Q: The target is a DUF4304 domain-containing protein from Sphingomonas sp. LM7.

Target sequence: MESKFKQVLAATSTTLKAAGFTKRGTSFRRKYDDNIAIIDFQKSTDNSAQALKFTINLGVISSKLLSRWDPEKLPSKQTVWEAPLRERIGTLAYGEDRWWTVTSNEPVSAIENEVTNLIETCAVPFLDQHQSDNALIAMWKRGNSPGLTEGQRVRNLSLLEGAN

Starting nanobody, numbered sequentially: QVQLQESGGGLVQAGGSLRLSCAASGTILRIDEMGWYRQAPGKEREFVAAISYGGFIFYADSVKGRFTISRDNAKNTVYLQMNSLKPEDTAVYYCAVEIPKQGSPRHEDYWGQGTQVTVSS

Folding the sequences together gives this model.
């Protein structure tokens, strides 16, 4: 099942490399204007010998916002869990969370096809649209803050817009 | 369920000091971030200060050097020491906490009812 999961990663790799991402473990990362876009393949903790479940997280790390948080932290060292923009691919594409189950008894081609399509049509365009600081500020000013609470939105907007 | 109890608001002359407190109660494993926000009449709610479980601190630029945030993790309580108060600091001050949602990179927030701070000139 791990090898089938790796096949899913490999199936998306050509598209993601063409879009400027580099692979790091089960994540793909792209730098743009000092910011980092992340596509993260997350394995479930509920896996068995017979089934592996995974989902996909999207994130944007703002270098400027991170420096307001802790000037010693490097953007390249942060994970999707620390990203001030975070979204699940299923919520983006379908309006509800989406997990895939890889089994030892089934081929993975349907999963590969669905995941590759979602990355091309949903994930990469979403990250292209929101990777800049100006896009983050505009989104948060409208009250749209995927992955954040109201408090986190107000704090991040203050710190990213803030006068020095 | 998490409940927040704020205290310490009031009326003070410009240049004076106040100390706000907010205690969180309920069945919780850990509060990641505790923070203070404020809202003056006719204005949007704005960030004041926040402190993480590990002691990382954020201040809005308008309060740096005048306000000090701290927390007591054993009591699940956050404090805001406000010094050198100005009439522009007049607002309702809200406590908020951020609690991790299990199995997700997301949090849930909980808010107090607010406490009035009025700084007279």
């Amino acid at each position: 099942m791990e090898s089938k999961f790796k096949q899913v990663l490999a199936a998306t790799s050509t598209t993601l490399k063409a879009a400027g991402f580099t692979k790091r473990g089960t994540s793909f990362r792209r730098k743009y204007d000092d910011n980092i876009a992340i596509i993260d393949f997350q394995k479930s903790t509920d896996n068995s010998a017979q089934a592996l479940k995974f989902t996909i997280n999207l994130g944007v790390i703002s270098s400027k916002l991170l420096s307001r948080w802790d000037p010693e932290k490097l953007p390249s060292k942060q994970t999707v869990w620390e990203a001030p923009l975070r979204e699940r691919i299923g919520t983006l594409a379908y309006g509800e969370d989406r997990w895939w189950t890889v089994t030892s008894n089934e081929p993975v081609s349907a999963i590969e096809n669905e995941v590759t399509n979602l990355i091309e049509t949903c994930a990469v365009p979403f990250l292209d649209q929101h990777q800049s600081d100006n896009a983050l500020i505009a989104m948060w000013k409208r009250g749209n803050s995927p992955g954040l609470t109201e408090g986190q939105r107000v704090r991040n907007l203050s710190l990213l817009e803030g006068a020095n | 369920q998490v409940q927040l109890q704020e205290s310490g608001g009031g009326l003070v002359q410009a240049g004076g000091s106040l100390r706000l407190s907010c205690a969180a109660s309920g069945t919780i494993l850990r509060i990641d971030e505790m923070g203070w926000y404020r809202q003056a009449p006719g204005k949007e709610r704005e960030f004041v200060a926040a402190i993480s479980y590990g002691g990382f601190i954020f201040y809005a630029d308008s309060v740096k050097g005048r306000f000090t945030i701290s927390r007591d993790n054993a009591k699940n309580t956050v404090y805001l020491q406000m010094n050198s108060l100005k009439p522009e600091d007049t607002a309702v001050y809200y406590c908020a906490v951020e609690i991790p949602k299990q199995g997700s990179p997301r949090h849930e927030d909980y808010w107090g009812q607010g406490t009035q701070v009025t700084v007279s000139s």

The structures, and every verdict on whether binding rises, falls or holds, are computed rather than measured.

Could changing glutamate 98 to glutamine in CDR3 give the binder a tighter hold?

A: Glu98 hydrogen-bonds to target Thr149 and rests against it and Gln152. No, the predicted hold stays similar, and the template, the best design so far, is unchanged. Glutamine keeps the hydrogen bond, so the charge seems unnecessary.

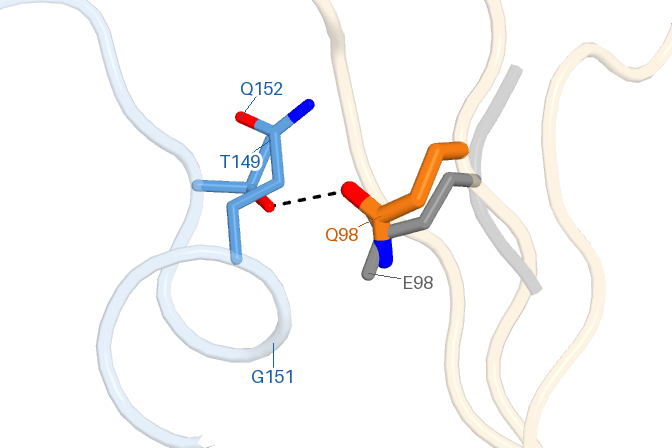
Glutamate 98 to glutamine near Thr149 and Gln152, with the old side chain gray, the new one orange and target residues blue. The close-ups each come from a single predicted structure, whose polar contacts are dashed; the text follows the consensus of the predictions, so the two can differ.

Q: Are phenylalanine 58 to alanine and arginine 106 to tyrosine worth making together?

A: Phe58 in CDR2 lies against target Trp69 and Leu159; Arg106 in CDR3 forms a salt bridge with target Glu87 and touches Gly147. Probably, yes. A gain in binding is predicted, and this becomes the template. Alanine reaches the same partners, while binder Ala50 now meets Trp69. Tyrosine trades the salt bridge for packing on Arg86. Less bulk at 58 may let CDR2 settle closer, but neither substitution can be credited alone.

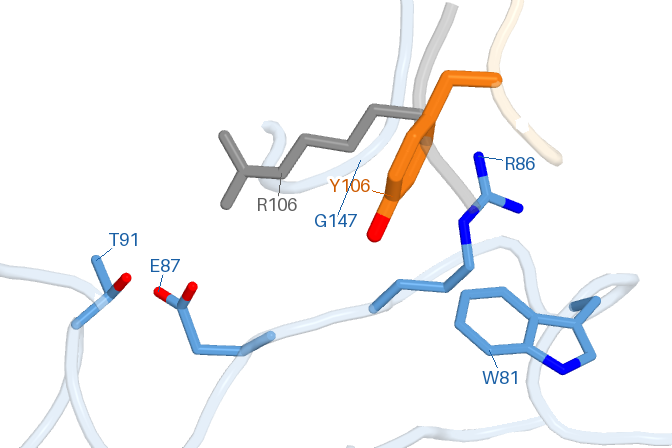
Arginine 106 to tyrosine near target Arg86, Glu87 and Gly147.

Q: Are leucine 29 to arginine and glutamate 98 to asparagine likely to make the binder stickier?

A: Leu29 in CDR1 has no lasting target contact, and Glu98 bonds to target Thr149. No, predicted binding is about unchanged, so the template stays. Arg29 also finds no partner, and the shorter asparagine still makes the hydrogen bond.

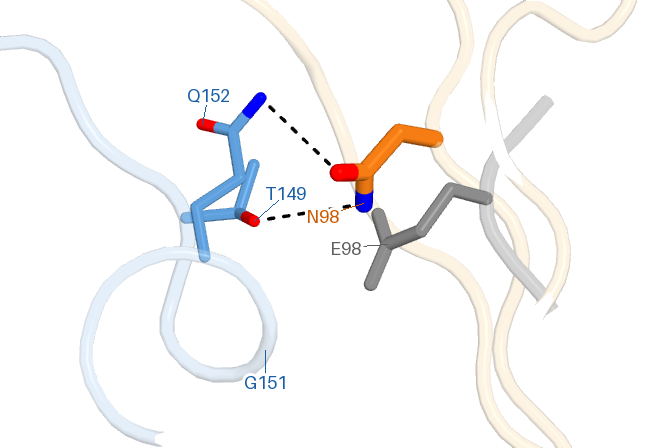
Glutamate 98 to asparagine near target Thr149 and Gln152.

Q: Does a variant with glutamate 33 to valine and proline 105 to tryptophan bind less well than the template?

A: Glu33 in CDR1 pairs with target Arg155 and touches Trp69; Pro105 in CDR3 rests on target Trp81. No, it is predicted to bind about as well, and is not kept. Valine loses the salt bridge, but binder Glu98 takes it over. Tryptophan spreads across target Asn57, Val80, Trp81 and Arg86 through Arg88. A gain and a loss may cancel.

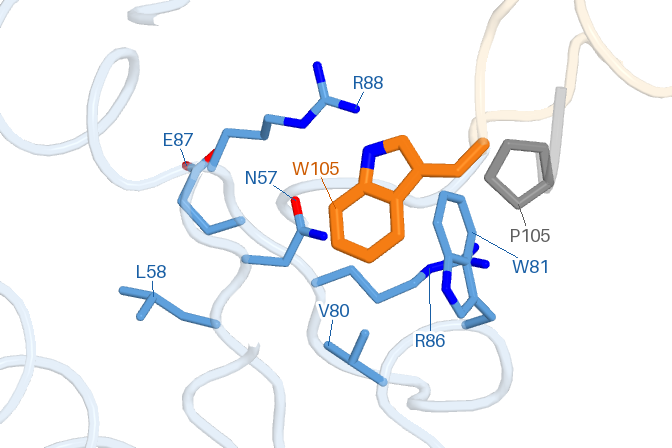
Proline 105 to tryptophan near target Asn57, Trp81 and Arg86.

Q: What's glutamate 108 to tyrosine likely to do to binding?

A: This CDR3 residue only grazes target Thr149. Likely nothing, by the prediction, and the template stands. Tyrosine is just as peripheral, so its ring probably has little to bury against.

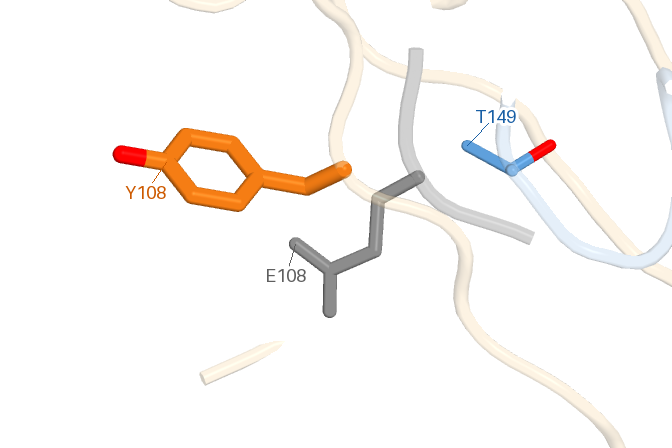
Glutamate 108 to tyrosine near target Thr149.

Q: Could alanine 58 to lysine tighten the hold?

A: Ala58 sits against target Trp69 and Leu159. No, a far looser hold is predicted, so alanine stays. Lysine bonds to the backbone of target Arg68, but both it and binder Phe47 lose Leu159. A long, charged side chain probably fits this hydrophobic spot poorly.

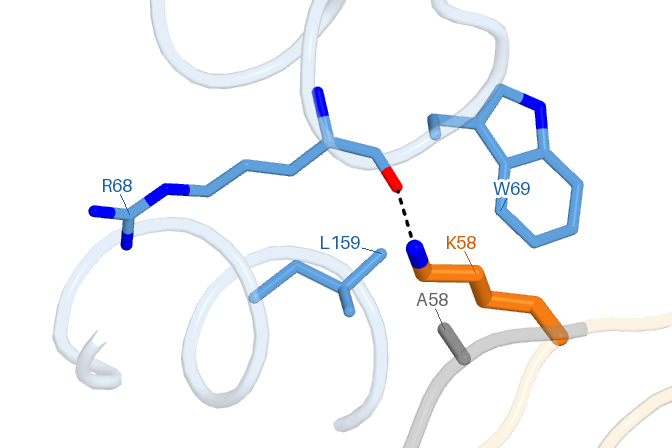
Alanine 58 to lysine near target Arg68, Trp69 and Leu159.

Q: What about glutamate 33 to arginine with alanine 50 to tyrosine? Worth it?

A: Glu33 pairs with target Arg155, and Ala50 in CDR2 touches target Trp69. Probably not; binding is predicted to fall, and both are dropped. Tyrosine packs on Trp69 and Arg155, but Arg33 brings a positive charge close to Arg155. Repulsion is a plausible cause, though crowding by tyrosine could contribute.

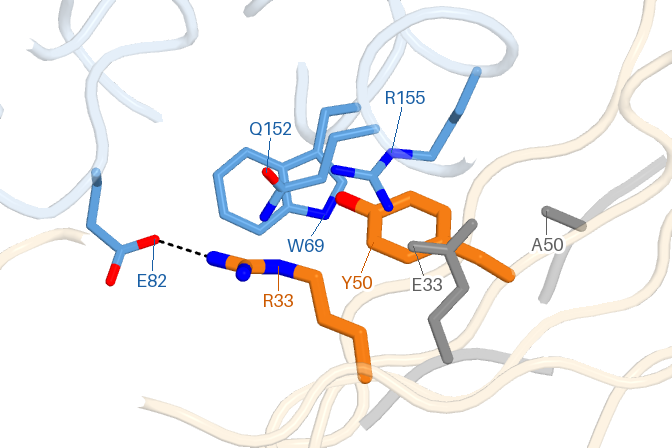
Glutamate 33 to arginine and alanine 50 to tyrosine near target Trp69 and Arg155.

Q: Is phenylalanine 56 to glycine likely to make the binder stickier?

A: In this template, Phe56 of CDR2 leans on target Glu72. No, predicted binding is much the same, and phenylalanine stays. Glycine only brushes target Trp69, suggesting the ring adds little, although new CDR3 hydrogen bonds could mask a loss.

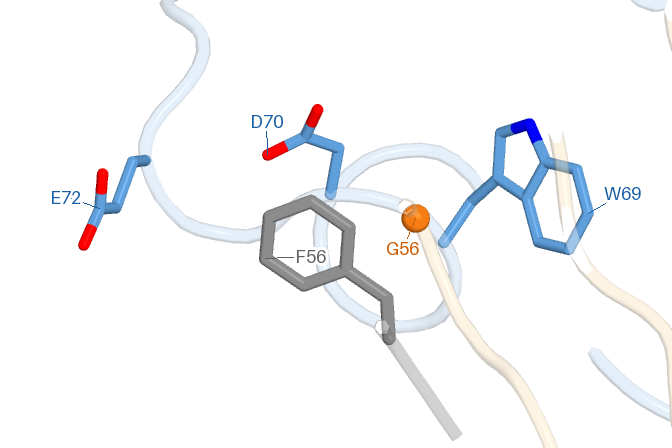
Phenylalanine 56 to glycine near target Trp69, Asp70 and Glu72.

Q: With serine 52 to tryptophan and glutamate 98 to serine, does the binder bind less well?

A: Ser52 in CDR2 touches target Trp69, and Glu98 bonds to target Thr149. No, about as well in the prediction, leaving the template unchanged. Tryptophan finds no partner beyond Trp69, and Ser98 hardly reaches the target. The Thr149 bond from this position looks dispensable.

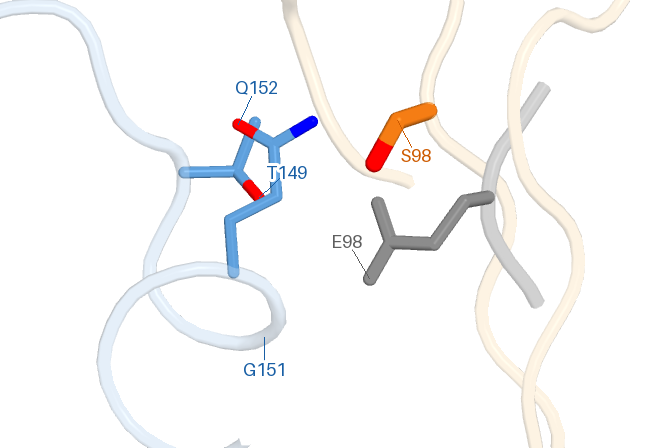
Glutamate 98 to serine near target Thr149 and Gln152.

Q: What are alanine 50 to serine and alanine 58 to valine likely to do?

A: Both alanines touch target Trp69, and Ala58 also meets Leu159. They are predicted to diminish binding, so neither is kept. Serine loses Trp69, while valine retains both partners. Added polarity at 50 or branched bulk at 58 could disturb a snug fit.

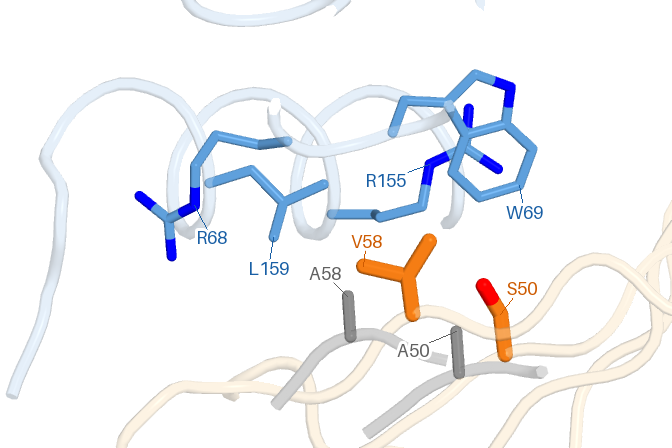
Alanine 58 to valine and alanine 50 to serine near target Trp69, Arg155 and Leu159.

Q: Could glutamate 98 to leucine with histidine 107 to tyrosine tighten the hold?

A: Glu98 contacts target Thr149 and Gln152, which His107 in CDR3 only skims. No, the modelled hold stays similar, and so does the template. Leucine packs on both without hydrogen bonding, and tyrosine remains marginal. Binder Asp109 gains a bond to Thr149, perhaps compensating.

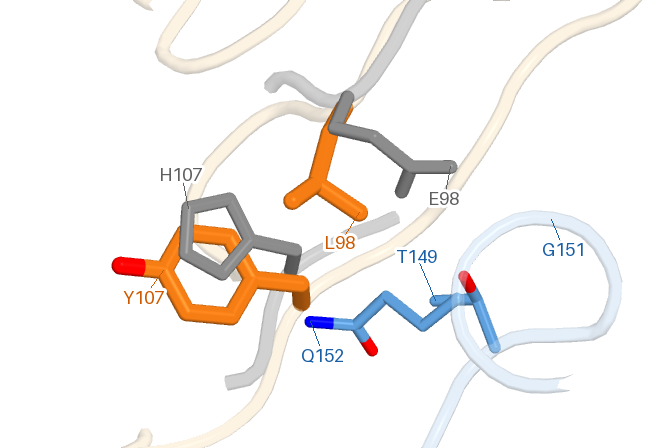
Glutamate 98 to leucine and histidine 107 to tyrosine near target Thr149 and Gln152.

Q: Is isoleucine 57 to threonine worth it?

A: Ile57 in CDR2 makes no consistent target contact. Probably, yes. Stronger binding is predicted, and Thr57 enters the template. Its backbone now hydrogen-bonds to the backbone of target Asp70. A smaller, polar residue that is still branched may let the two chains approach and pair.

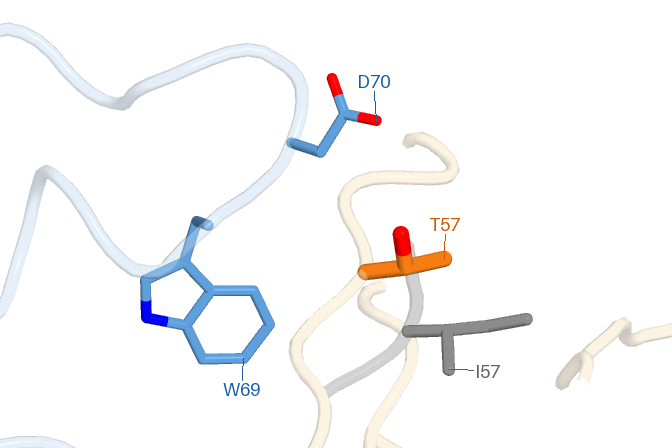
Isoleucine 57 to threonine near target Trp69 and Asp70.

Q: Are tyrosine 59 to serine and glutamate 108 to glutamine likely to make it stickier?

A: The backbone of Tyr59 in CDR2 bonds to target Arg68, while Glu108 grazes target Thr149. No, it is predicted to be less sticky, and the template stands. Gln108 remains peripheral, but the bond from 59 disappears, along with binder Thr57's bond to Asp70 and binder Asp61's salt bridge to Arg68. The tyrosine ring may hold this stretch in position, though it is not tested alone.

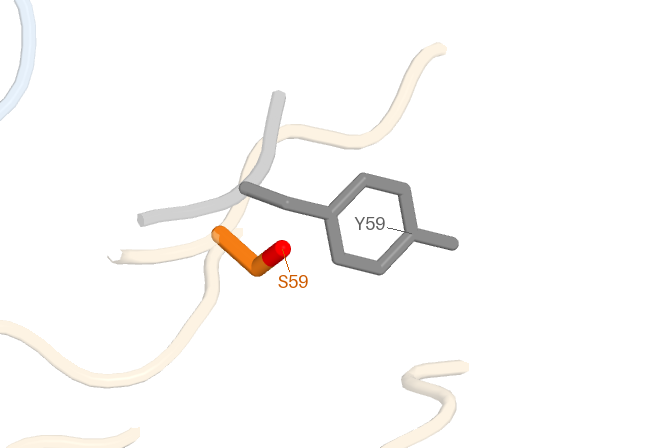
Tyrosine 59 to serine, with no target residue close enough to be drawn.

Q: Does a variant with alanine 58 to tyrosine and glutamate 98 to glycine bind less well?

A: Ala58 meets target Trp69 and Leu159, and Glu98 bonds to target Thr149. Yes, far less well in the prediction, so it is discarded. Tyrosine keeps both partners, but binder Thr57 loses its bond to Asp70 and binder Phe47 loses Leu159. Gly98 scarcely reaches the target. Since 98 tolerates other replacements, bulk at 58 is the likelier cause, though glycine could also loosen CDR3.

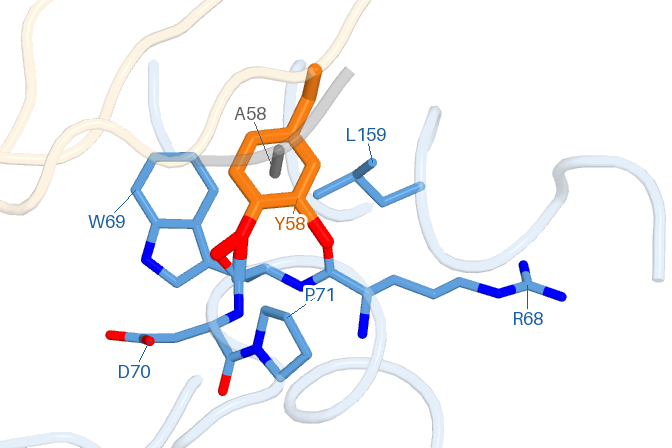
Alanine 58 to tyrosine near target Trp69, Asp70 and Leu159.

Q: What are serine 104 to isoleucine and proline 105 to isoleucine likely to do?

A: In CDR3, Ser104 has no stable partner and Pro105 rests on target Trp81. They are predicted to enhance binding, and both join the template. Ile104 lies against target Arg88. Ile105 packs on target Asn57, Trp81, Arg86 and Glu87, and its backbone bonds to Arg86. Branched hydrophobic residues plausibly suit this strand surface, and replacing proline frees a backbone NH, but their separate shares are unknown.

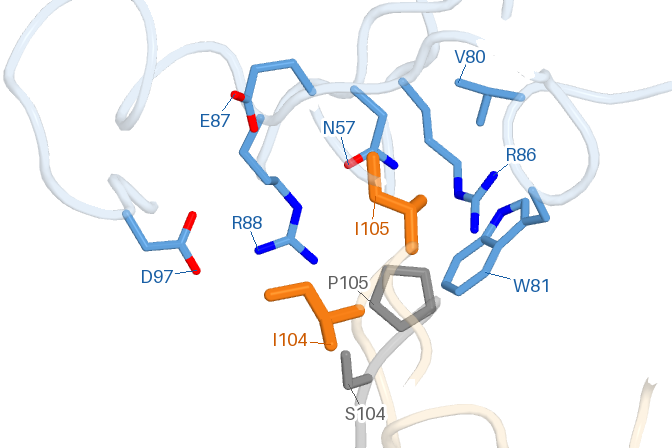
Proline 105 to isoleucine and serine 104 to isoleucine near target Trp81, Arg86 and Arg88.

Q: Could aspartate 109 to glutamate tighten the hold?

A: Asp109 in CDR3 touches target Thr149 and bonds to the backbone of Glu150 and Gly151, where a helix begins. No, the predicted hold is similar, and aspartate stays. Glutamate keeps the Gly151 bond and swaps Glu150 for Thr149. Either acid can probably cap the helix's exposed NH groups.

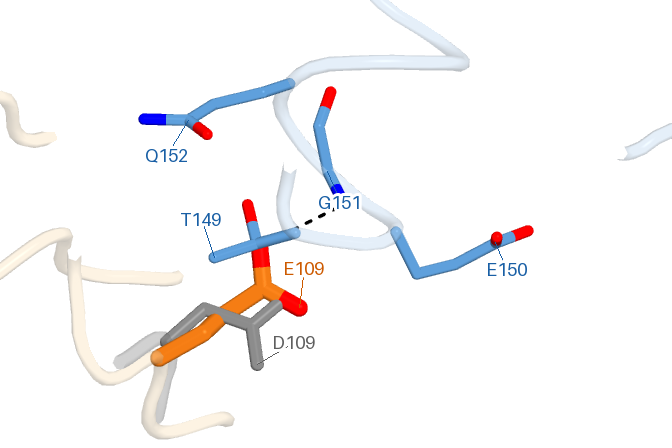
Aspartate 109 to glutamate near target Thr149, Glu150 and Gly151.

Q: Is phenylalanine 56 to asparagine with aspartate 109 to tyrosine worth it?

A: Phe56 now lies against target Pro71 and Lys73, and Asp109 caps the target helix. Probably not; binding is predicted to fall sharply, and the template stays. Asparagine keeps only Pro71, and binder Thr57 loses its bonds to Asp70. Tyrosine packs on Thr149 and Gln152 but gives up the capping bonds. Glycine at 56 is tolerated in an earlier round, which points toward 109, without excluding a cost at 56.

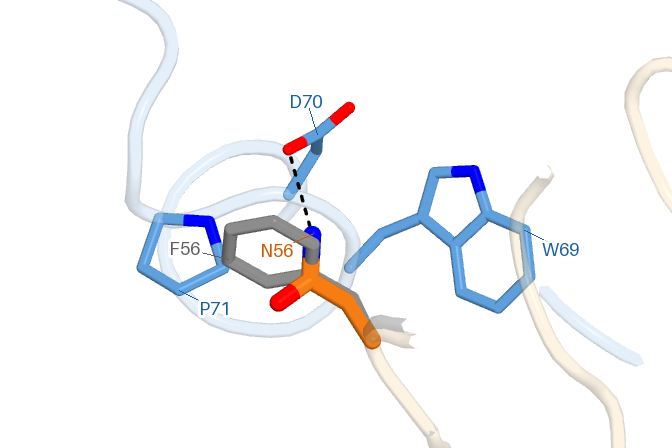
Phenylalanine 56 to asparagine near target Asp70 and Pro71, with the old binder laid onto the new pose.

Q: Which design comes out best?

A: The one carrying Thr57, Ala58, Ile104, Ile105 and Tyr106, which is predicted to bind far better than the start.

Final sequence: QVQLQESGGGLVQAGGSLRLSCAASGTILRIDEMGWYRQAPGKEREFVAAISYGGFTAYADSVKGRFTISRDNAKNTVYLQMNSLKPEDTAVYYCAVEIPKQGIIYHEDYWGQGTQVTVSS

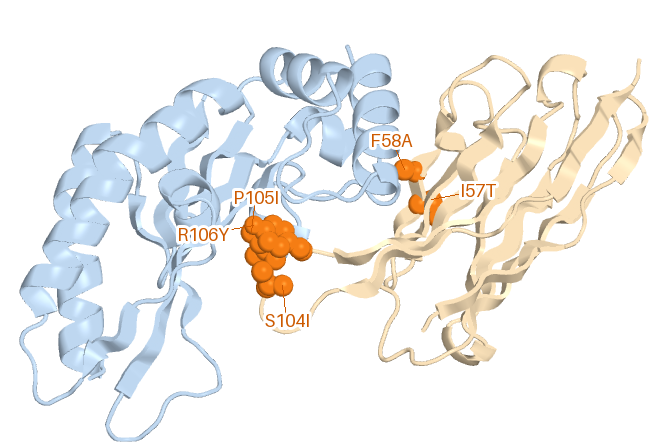
The whole final complex, target pale blue and binder pale orange, with side chains that differ from the start as orange spheres.

Q: What does this target want from a binder?

A: Against target Trp69 and Leu159, the predictions favor small nonpolar residues, Ala50 and Ala58, with Thr57 pairing to the Asp70 backbone and Tyr59 retained. Along target Trp81 and Arg86 through Arg88, they favor hydrophobic and aromatic side chains: Ile104, Ile105 and Tyr106.

At the target helix beginning with Glu150, they favor an acid at binder position 109. The framework's Tyr37, Phe47 and Trp111 pack along that helix, and Asp61 pairs with target Arg68, though none is varied. Binder positions 98 and 108 appear tolerant, with no predicted gain on offer.

The predictions argue most clearly against bulk or charge at 58. From paired substitutions, they also caution against a positive charge facing target Arg155, removing the ring at 59, and losing the helix cap at 109.